Designing a minibinder against NusA

The target is the probable transcription termination protein NusA from Candidatus Naiadarchaeales, possibly a single domain of it.

Target sequence: MAERKFDTESLRYIAALENTTGAEVKDCIVNDNTIFYVVREGHLGTAIGKGGLNVKRLSTKLGKKLHLVELHNDPVQFTKNLLAGVTVENITLKEDVKEDGRKRWIIIEADNKNRGTILGKGGKNIEMIKALLKRHHEIEDVIVR

Starting binder sequence: MSELDELLDRAEYAVDQGNPGAFYSVLVELAQEDPYQDAFEDSEAAANNAEAFQRVLRKFRGQ

Modelled complex:
């Protein structure tokens, strides 16, 4: 498992969520005005807090929008978590054995409306999904069709 | 469809799929919107049963 290194700013964001909520943060990516937190499975309810107050106060304090997802051992389930309730027709894990090792990718099938949501403005959402799947499940590509 | 309607559709889908992690991810988005903050008081109950999930959805849709 590759060692994960965080710069000082990311460590601050991680500490802020953990200290405020008690939820265990497994990863943190900052993109524009958004912080994407990956938390331990089962910890999202804790992170939200009473009436969502933890999330709202933290978002205001950090000046960023917060997106939280739970980590999962199964890459298809983690993909579902990353999609955060966006309707899809199918999610498939593909694997091909090559000379230099195993290659794995995810295919997400959705209608036109939901494909747009998955991609996000300027492709920023799918870029985040790809990054987290690569970091946590060694998925080399994600195809949305 | 409004941004709220999209969030509520995503919450409903997560409930239908039995995916509480995704449901909570949608609630995180809702909690950051001022006019919807109050609905979050029911979210802890929603994590524990399907009826509570549906109660949260009905409250947000106002239907």
């Amino acid at each position: 498992m590759a060692e994960r290194k965080f710069d000082t700013e990311s460590l601050r964001y991680i500490a802020a969520l953990e200290n405020t909520t008690g939820a265990e943060v497994k990863d943190c990516i900052v993109n524009d005005n958004t912080i994407f937190y990956v938390v331990r499975e089962g910890h999202l309810g804790t992170a939200i807090g009473k009436g969502g107050l933890n999330v709202k106060r933290l978002s205001t304090k950090l000046g960023k929008k917060l997106h939280l997802v739970e980590l999962h051992n199964d890459p298809v389930q983690f993909t579902k978590n990353l999609l955060a309730g966006v309707t899809v027709e199918n999610i498939t894990l593909k694997e091909d054995v090559k000379e230099d090792g195993r290659k794995r990718w995810i295919i997400i099938e959705a209608d036109n409306k939901n494909r747009g949501t998955i991609l996000g403005k300027g492709g920023k959402n799918i870029e985040m999904i790809k990054a987290l799947l690569k970091r946590h499940h060694e998925i080399e590509d994600v195809i949305v069709r | 469809m409004s941004e709220l309607d999209e969030l509520l559709d995503r919450a409903e889908y997560a409930v239908d799929q039995g995916n509480p992690g995704a449901f909570y991810s949608v609630l995180v988005e809702l909690a950051q919107e001022d006019p919807y903050q109050d609905a979050f008081e029911d979210s802890e109950a929603a994590a524990n049963n399907a009826e509570a999930f549906q109660r949260v959805l009905r409250k947000f849709r106002g239907q």

All structures and binding outcomes described here come from computation, not measurement.

How does the binder mutant Tyr24His+Ser25Asn compare with the starting design, which serves as the template?

Prediction: It ranks worse, and no reliable pose emerges. In the template's second helix, Tyr24 rests against target Leu44, Gly45 and Ile48, while Ser25 hydrogen-bonds to the backbone of target Leu68 and touches Ala84. Histidine offers less nonpolar surface and asparagine needs more room, so either swap could be responsible.

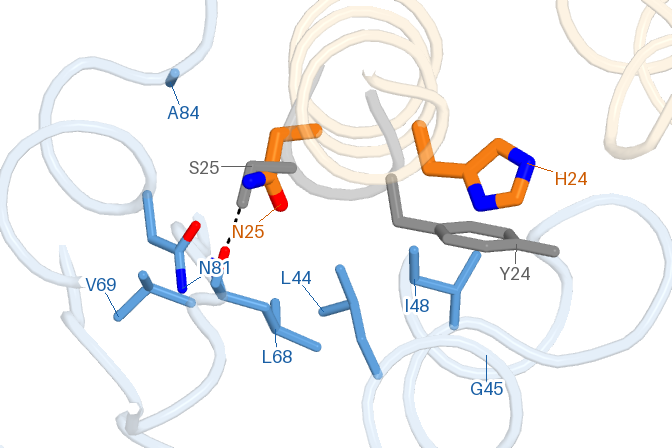
Tyr24His+Ser25Asn near target Leu44, Ile48, Leu68 and Ala84, with old side chains gray, new ones orange and target residues blue. Here and below, any dashes link polar atoms that lie close in one sampled model; some don't hold up in repeat predictions, and the text doesn't count them.

What happens with Tyr24Asn+Asp34Ala?

Prediction: Predicted binding is essentially unchanged, and the template stays. Asn24 still meets target Leu44 and Ile48, though not Gly45. In a binder loop, Ala34 gives up the salt bridge Asp34 made with target Lys56. Neither the aromatic ring nor that charge pair appears essential.

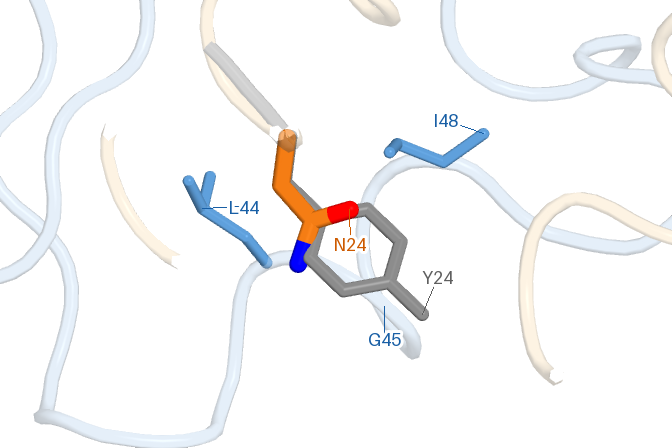
Tyr24Asn beside target Leu44, Gly45 and Ile48.

How does Val28Ala+Glu44Gln fare?

Prediction: The calculation strongly favors it, and it becomes the template. Val28, in the second helix, touched target Ile48, Val55 and Leu68, whereas Ala28 reaches only Ile48. Position 44, in the third helix, loses its charge and only grazes the target before and after. Binder Glu29 gains a salt bridge to target Lys65, and Tyr24 leaves Gly45. A smaller residue 28 may let the helix settle more comfortably, but the two swaps share the credit.

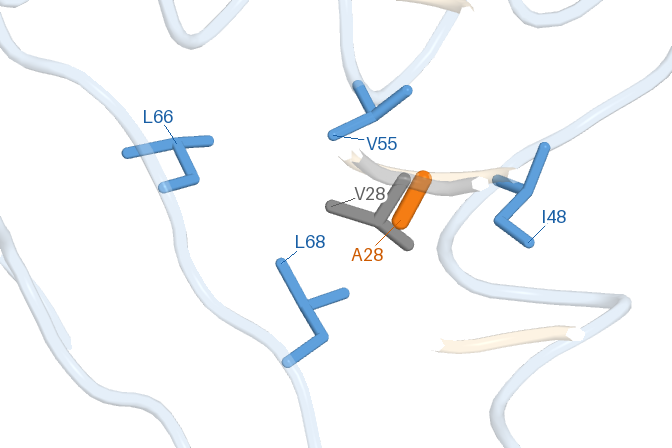
Val28Ala facing target Ile48, Val55, Leu66 and Leu68.

What does Arg10Thr+Ser25Val do?

Prediction: This mutant ranks far worse and has no dependable pose. Arg10, in the first helix, hydrogen-bonds to the backbone of target Ala84 and lies along the Ala84 to Val86 loop. Threonine is probably too short to do the same, and valine lacks the hydroxyl that Ser25 offers target Leu68.

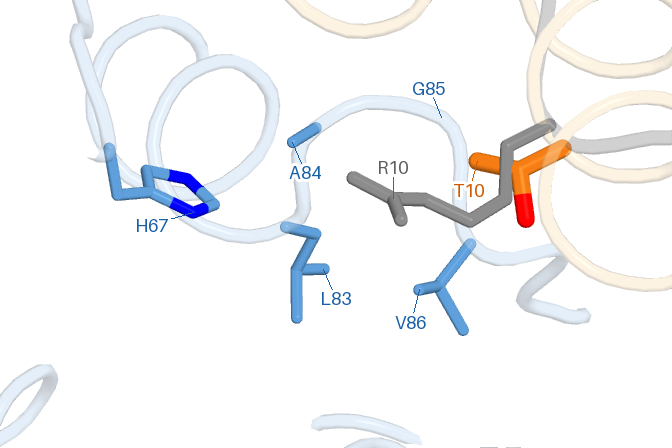
Arg10Thr laid onto the template's pose, near target Ala84, Gly85 and Val86.

What follows from Ala28Met+Gln32Phe?

Prediction: Predicted binding is sharply reduced, leaving the pose uncertain. Gln32, in the second helix, sits against target Val55 and hydrogen-bonds to Ser59 and the Leu66 backbone. Phenylalanine cannot make those bonds, and methionine may crowd the space where Ala28 meets target Ile48.

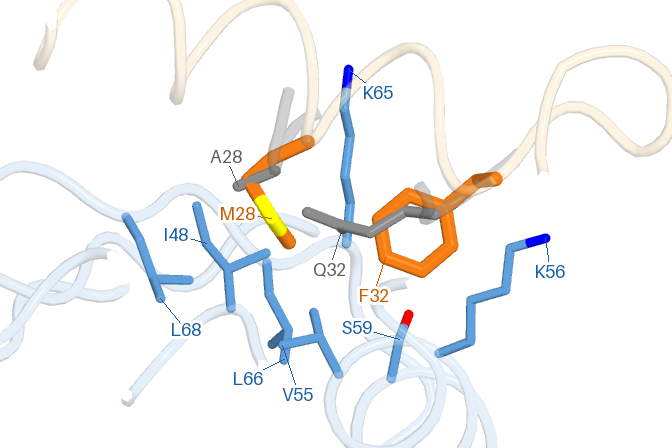
Ala28Met+Gln32Phe near target Ile48, Val55, Ser59 and Leu66.

Where does Ser25Met+Gln37Gly rank?

Prediction: It ranks far worse than the template, with no settled pose. Methionine replaces the small hydroxyl group bonded to the target's Leu68 backbone. Gln37 only brushes target Gly51 and Lys56 in this template, but glycine could loosen the third helix. Every mutant so far that replaces Ser25 has lost ground, though each carries a second swap.

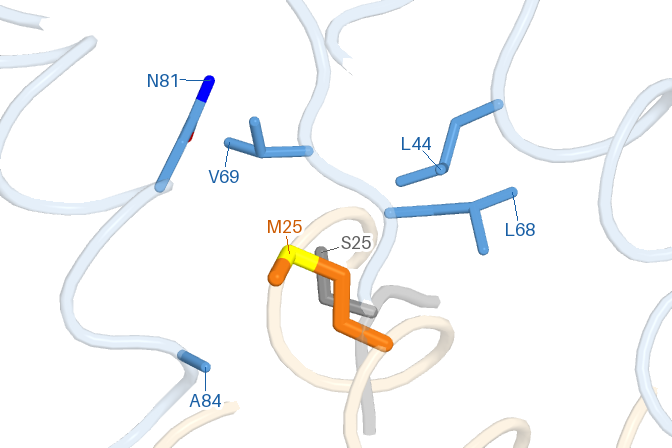
Ser25Met near target Leu68, Val69 and Ala84.

How does the calculation treat Asn19Ile+Glu29Trp?

Prediction: The mutant is strongly disfavored. In a binder loop, Ile19 leans on target Lys80, which Asn19 hardly reached. Trp29, in the second helix, lies against target Lys65 and His67 in place of the salt bridge to Lys65. Binder Arg10, Tyr24 and Val26 also gain contacts. The added contacts do not explain the drop, although two hydrophobic groups may suit these polar surroundings poorly.

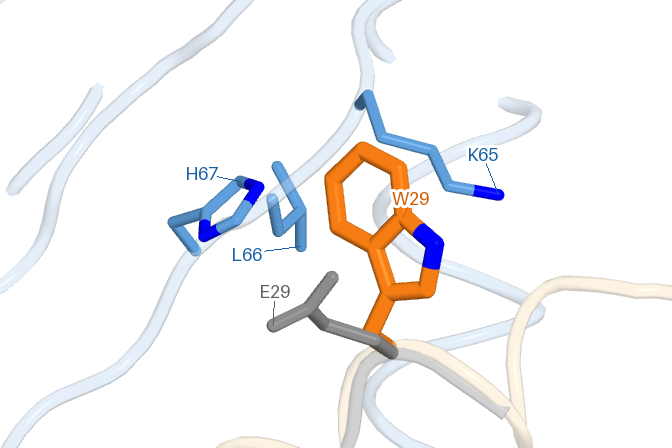
Glu29Trp beside target Lys65, Leu66 and His67.

What is the effect of Glu29Gln+Gln37Tyr?

Prediction: A large reduction in predicted binding results, and no pose can be trusted. Gln29 keeps glutamate's shape but lacks the charge that paired with target Lys65. Tyr37 puts a large ring where glutamine skimmed target Gly51 and Lys56. Lost charge, added bulk or both could matter.

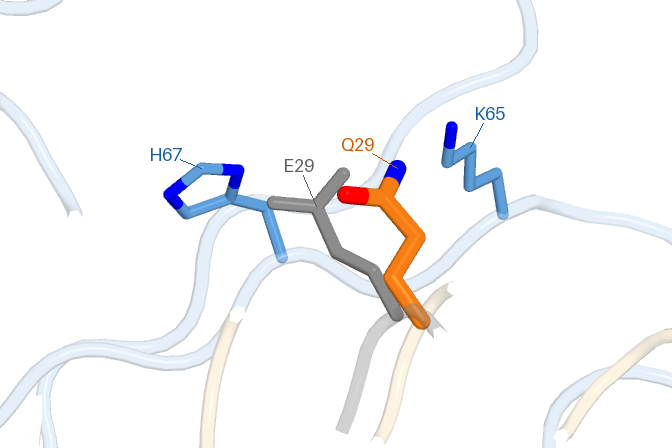
Glu29Gln laid onto the template's pose, near target Lys65 and His67.

How does Ala22Asp+Ala28Thr compare?

Prediction: It ranks much worse. Asp22, in the second helix, keeps alanine's contact with target Ala84 and adds Gly85. Thr28 reaches beyond Ile48 to target Val55 and Leu68, as valine did. Binder Gln44 gains a hydrogen bond to the target's Gly49 backbone, but Glu29 loses its salt bridge and Ala31 leaves target Gly52. Burying a charge at 22 or restoring a branched side chain at 28 may be costly.

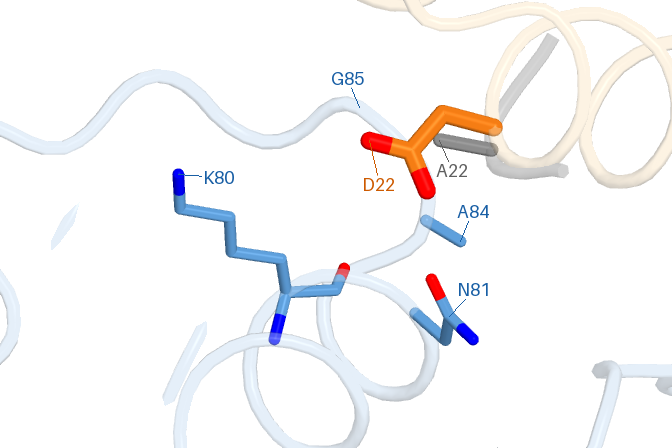
Ala22Asp near target Lys80, Asn81, Ala84 and Gly85.

What comes of Glu3Asp+Gln37Trp?

Prediction: The calculation disfavors it by a wide margin. In the first helix, Asp3 loses the faint contact Glu3 had with target Lys65. Trp37 spreads over target Gly51, Gly52, Leu53 and Lys56, covering much more than glutamine did. The contacts give no clear reason for the result, but glycine, tyrosine and tryptophan at 37 have now all appeared in poor mutants.

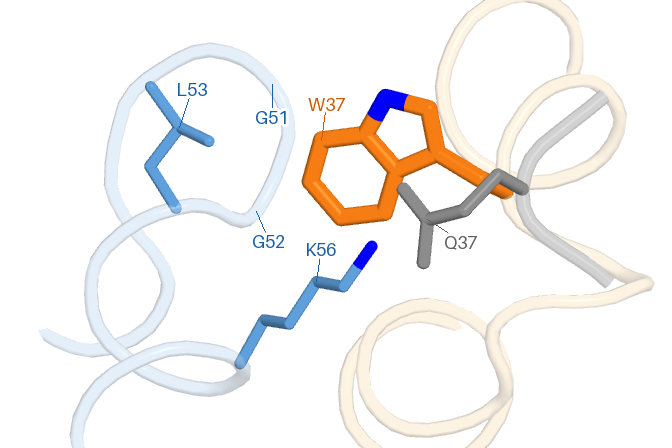
Gln37Trp against target Gly51, Gly52, Leu53 and Lys56.

What about Gly21Ala+Phe40Leu?

Prediction: Predicted binding falls steeply, and the binder cannot be placed reliably. Phe40, in the third helix, covers target Ile48, Gly51 and Gly52. Glycines leave backbone exposed, which a flat ring may cover better than branched leucine. Gly21, in the second helix, lies just within reach of target Leu44 and Glu70, where an added methyl group might also interfere.

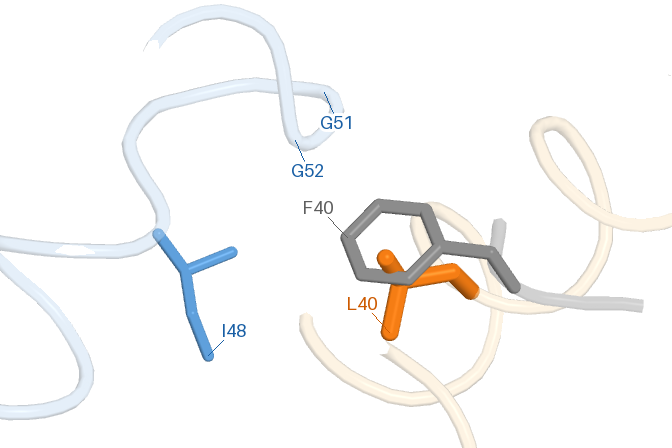
Phe40Leu laid onto the template's pose, near target Ile48, Gly51 and Gly52.

How does Arg10Leu+Ala22Glu perform?

Prediction: It is heavily disfavored, and its pose is unresolved. Both swaps face the target loop around Ala84. Leucine cannot supply Arg10's hydrogen bond to that backbone, and glutamate brings length and charge where Ala22 sat against a nonpolar residue.

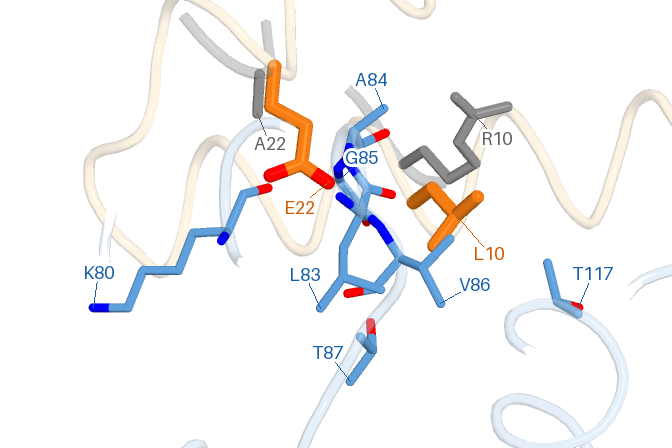
Arg10Leu+Ala22Glu laid onto the template's pose, near target Ala84, Gly85 and Val86.

What happens with Arg10Gly+Ala28Val?

Prediction: The ranking is far worse, with no convincing pose. Glycine removes the side chain that lay along target Ala84 to Val86, and valine restores bulk beside target Ile48. The starting design held a pose with Val28, which casts suspicion on the loss of arginine, although valine may contribute.

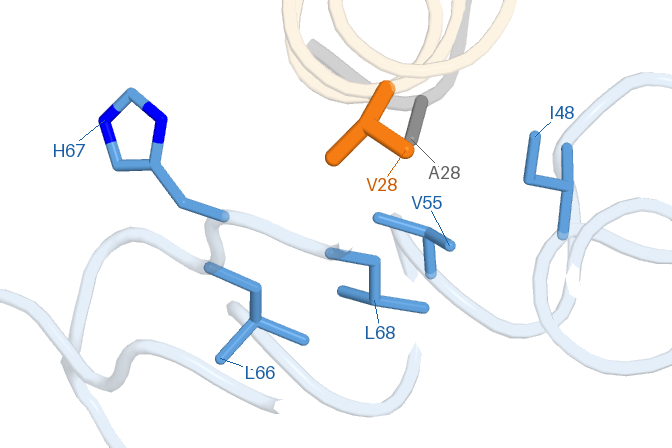
Ala28Val facing target Ile48, Val55 and Leu68.

How does Arg10His+Gln44Glu fare?

Prediction: Predicted binding is greatly reduced. His10 still touches target Gly85 and Val86 but loses Ala84 and the hydrogen bond to its backbone. Glu44 grazes target Lys50 instead of Ile48, Gly49 and Gly51. Arginine's reach probably matters, but this mutant also undoes one of the swaps carried in the template.

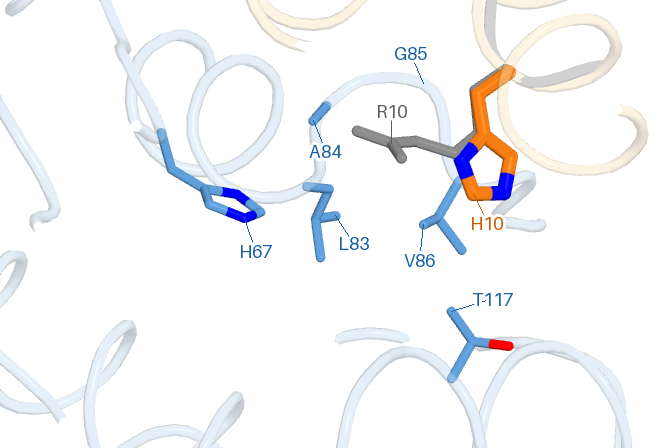
Arg10His near target Ala84, Gly85 and Val86.

What does Pro35Glu+Ala39Val do?

Prediction: Predicted binding is improved, and this mutant becomes the template. Neither position 35, in a loop, nor position 39, in the third helix, has a lasting target contact before or after. Binder Glu29 even loses its salt bridge to target Lys65. The contacts do not account for the gain, which may come from how the binder holds its own shape.

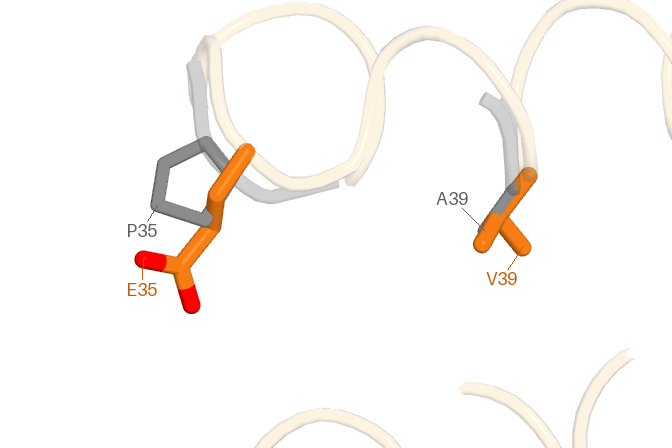
Pro35Glu+Ala39Val, with no target residue close enough to be drawn.

Where does Phe40Met+Ala47Ile rank?

Prediction: It ranks about level with the template, which is kept. Met40 retains target Gly51 and Gly52 but loses Ile48, while binder Tyr24 regains target Gly45. Position 47, in a loop, stays clear of the target. Flexible methionine seems able to cover much of the ring's patch.

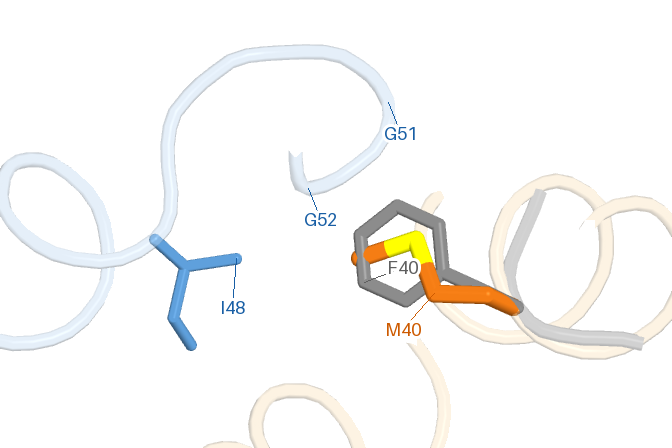
Phe40Met near target Ile48, Gly51 and Gly52.

How does Phe40Met+Gln54Met compare?

Prediction: This pairing is strongly disfavored. Met40 now touches only target Gly51, and binder Tyr24 again picks up target Gly45. Position 54, in the fourth helix, makes no persistent target contact with either side chain. Since Met40 was tolerated alongside Ile47, the difference probably lies in adding Met54 or lacking Ile47, perhaps through the binder's fold.

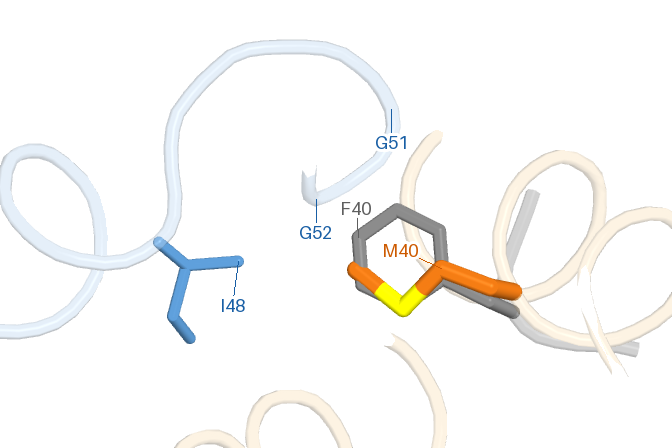
Phe40Met, from the mutant that also carries Gln54Met, near target Ile48, Gly51 and Gly52.

The best design overall carries Val28Ala+Pro35Glu+Ala39Val+Glu44Gln. It ranks far better than the start, and its interface is predicted with confidence.

Final binder sequence: MSELDELLDRAEYAVDQGNPGAFYSVLAELAQEDEYQDVFEDSQAAANNAEAFQRVLRKFRGQ

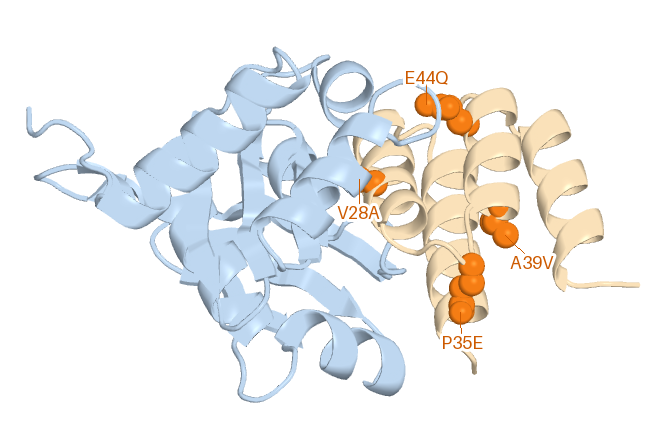
The final complex, with the target pale blue, the binder pale orange and side chains that differ from the start as orange spheres.

What does this target want from a binder? The predictions favor polar side chains that reach its exposed backbone. In the final model, binder Arg10 bonds to target Ala84, Tyr13 to Val88, Ser25 to Leu68, and Gln32 to Leu66 as well as the Ser59 side chain. Binder Gln37 and Gln44 both bond to the backbone of target Gly51. At the edges, binder Asn19 bonds to target Gln77, and Asp34 and Gln37 engage target Lys56.

Between these bonds, the predictions favor small residues where the binder's second helix lies close: Ala22 against target Ala84, Ala28 against Ile48 and Ala31 against Gly52. A broad nonpolar side chain suits binder position 40, over target Ile48, Gly51 and Gly52, with phenylalanine retained and methionine tolerated in one pairing. Binder position 24 accepts tyrosine or asparagine, and the salt bridges from Glu29 and Asp34 appear dispensable.

The calculation disfavors mutants that replace binder Arg10, Ser25 or Gln32, put an acid at 22, enlarge 28, or place glycine or an aromatic ring at 37. Because every swap came with a partner, these are patterns and not isolated effects. More contact does not reliably improve the ranking, and positions away from the target can shift it.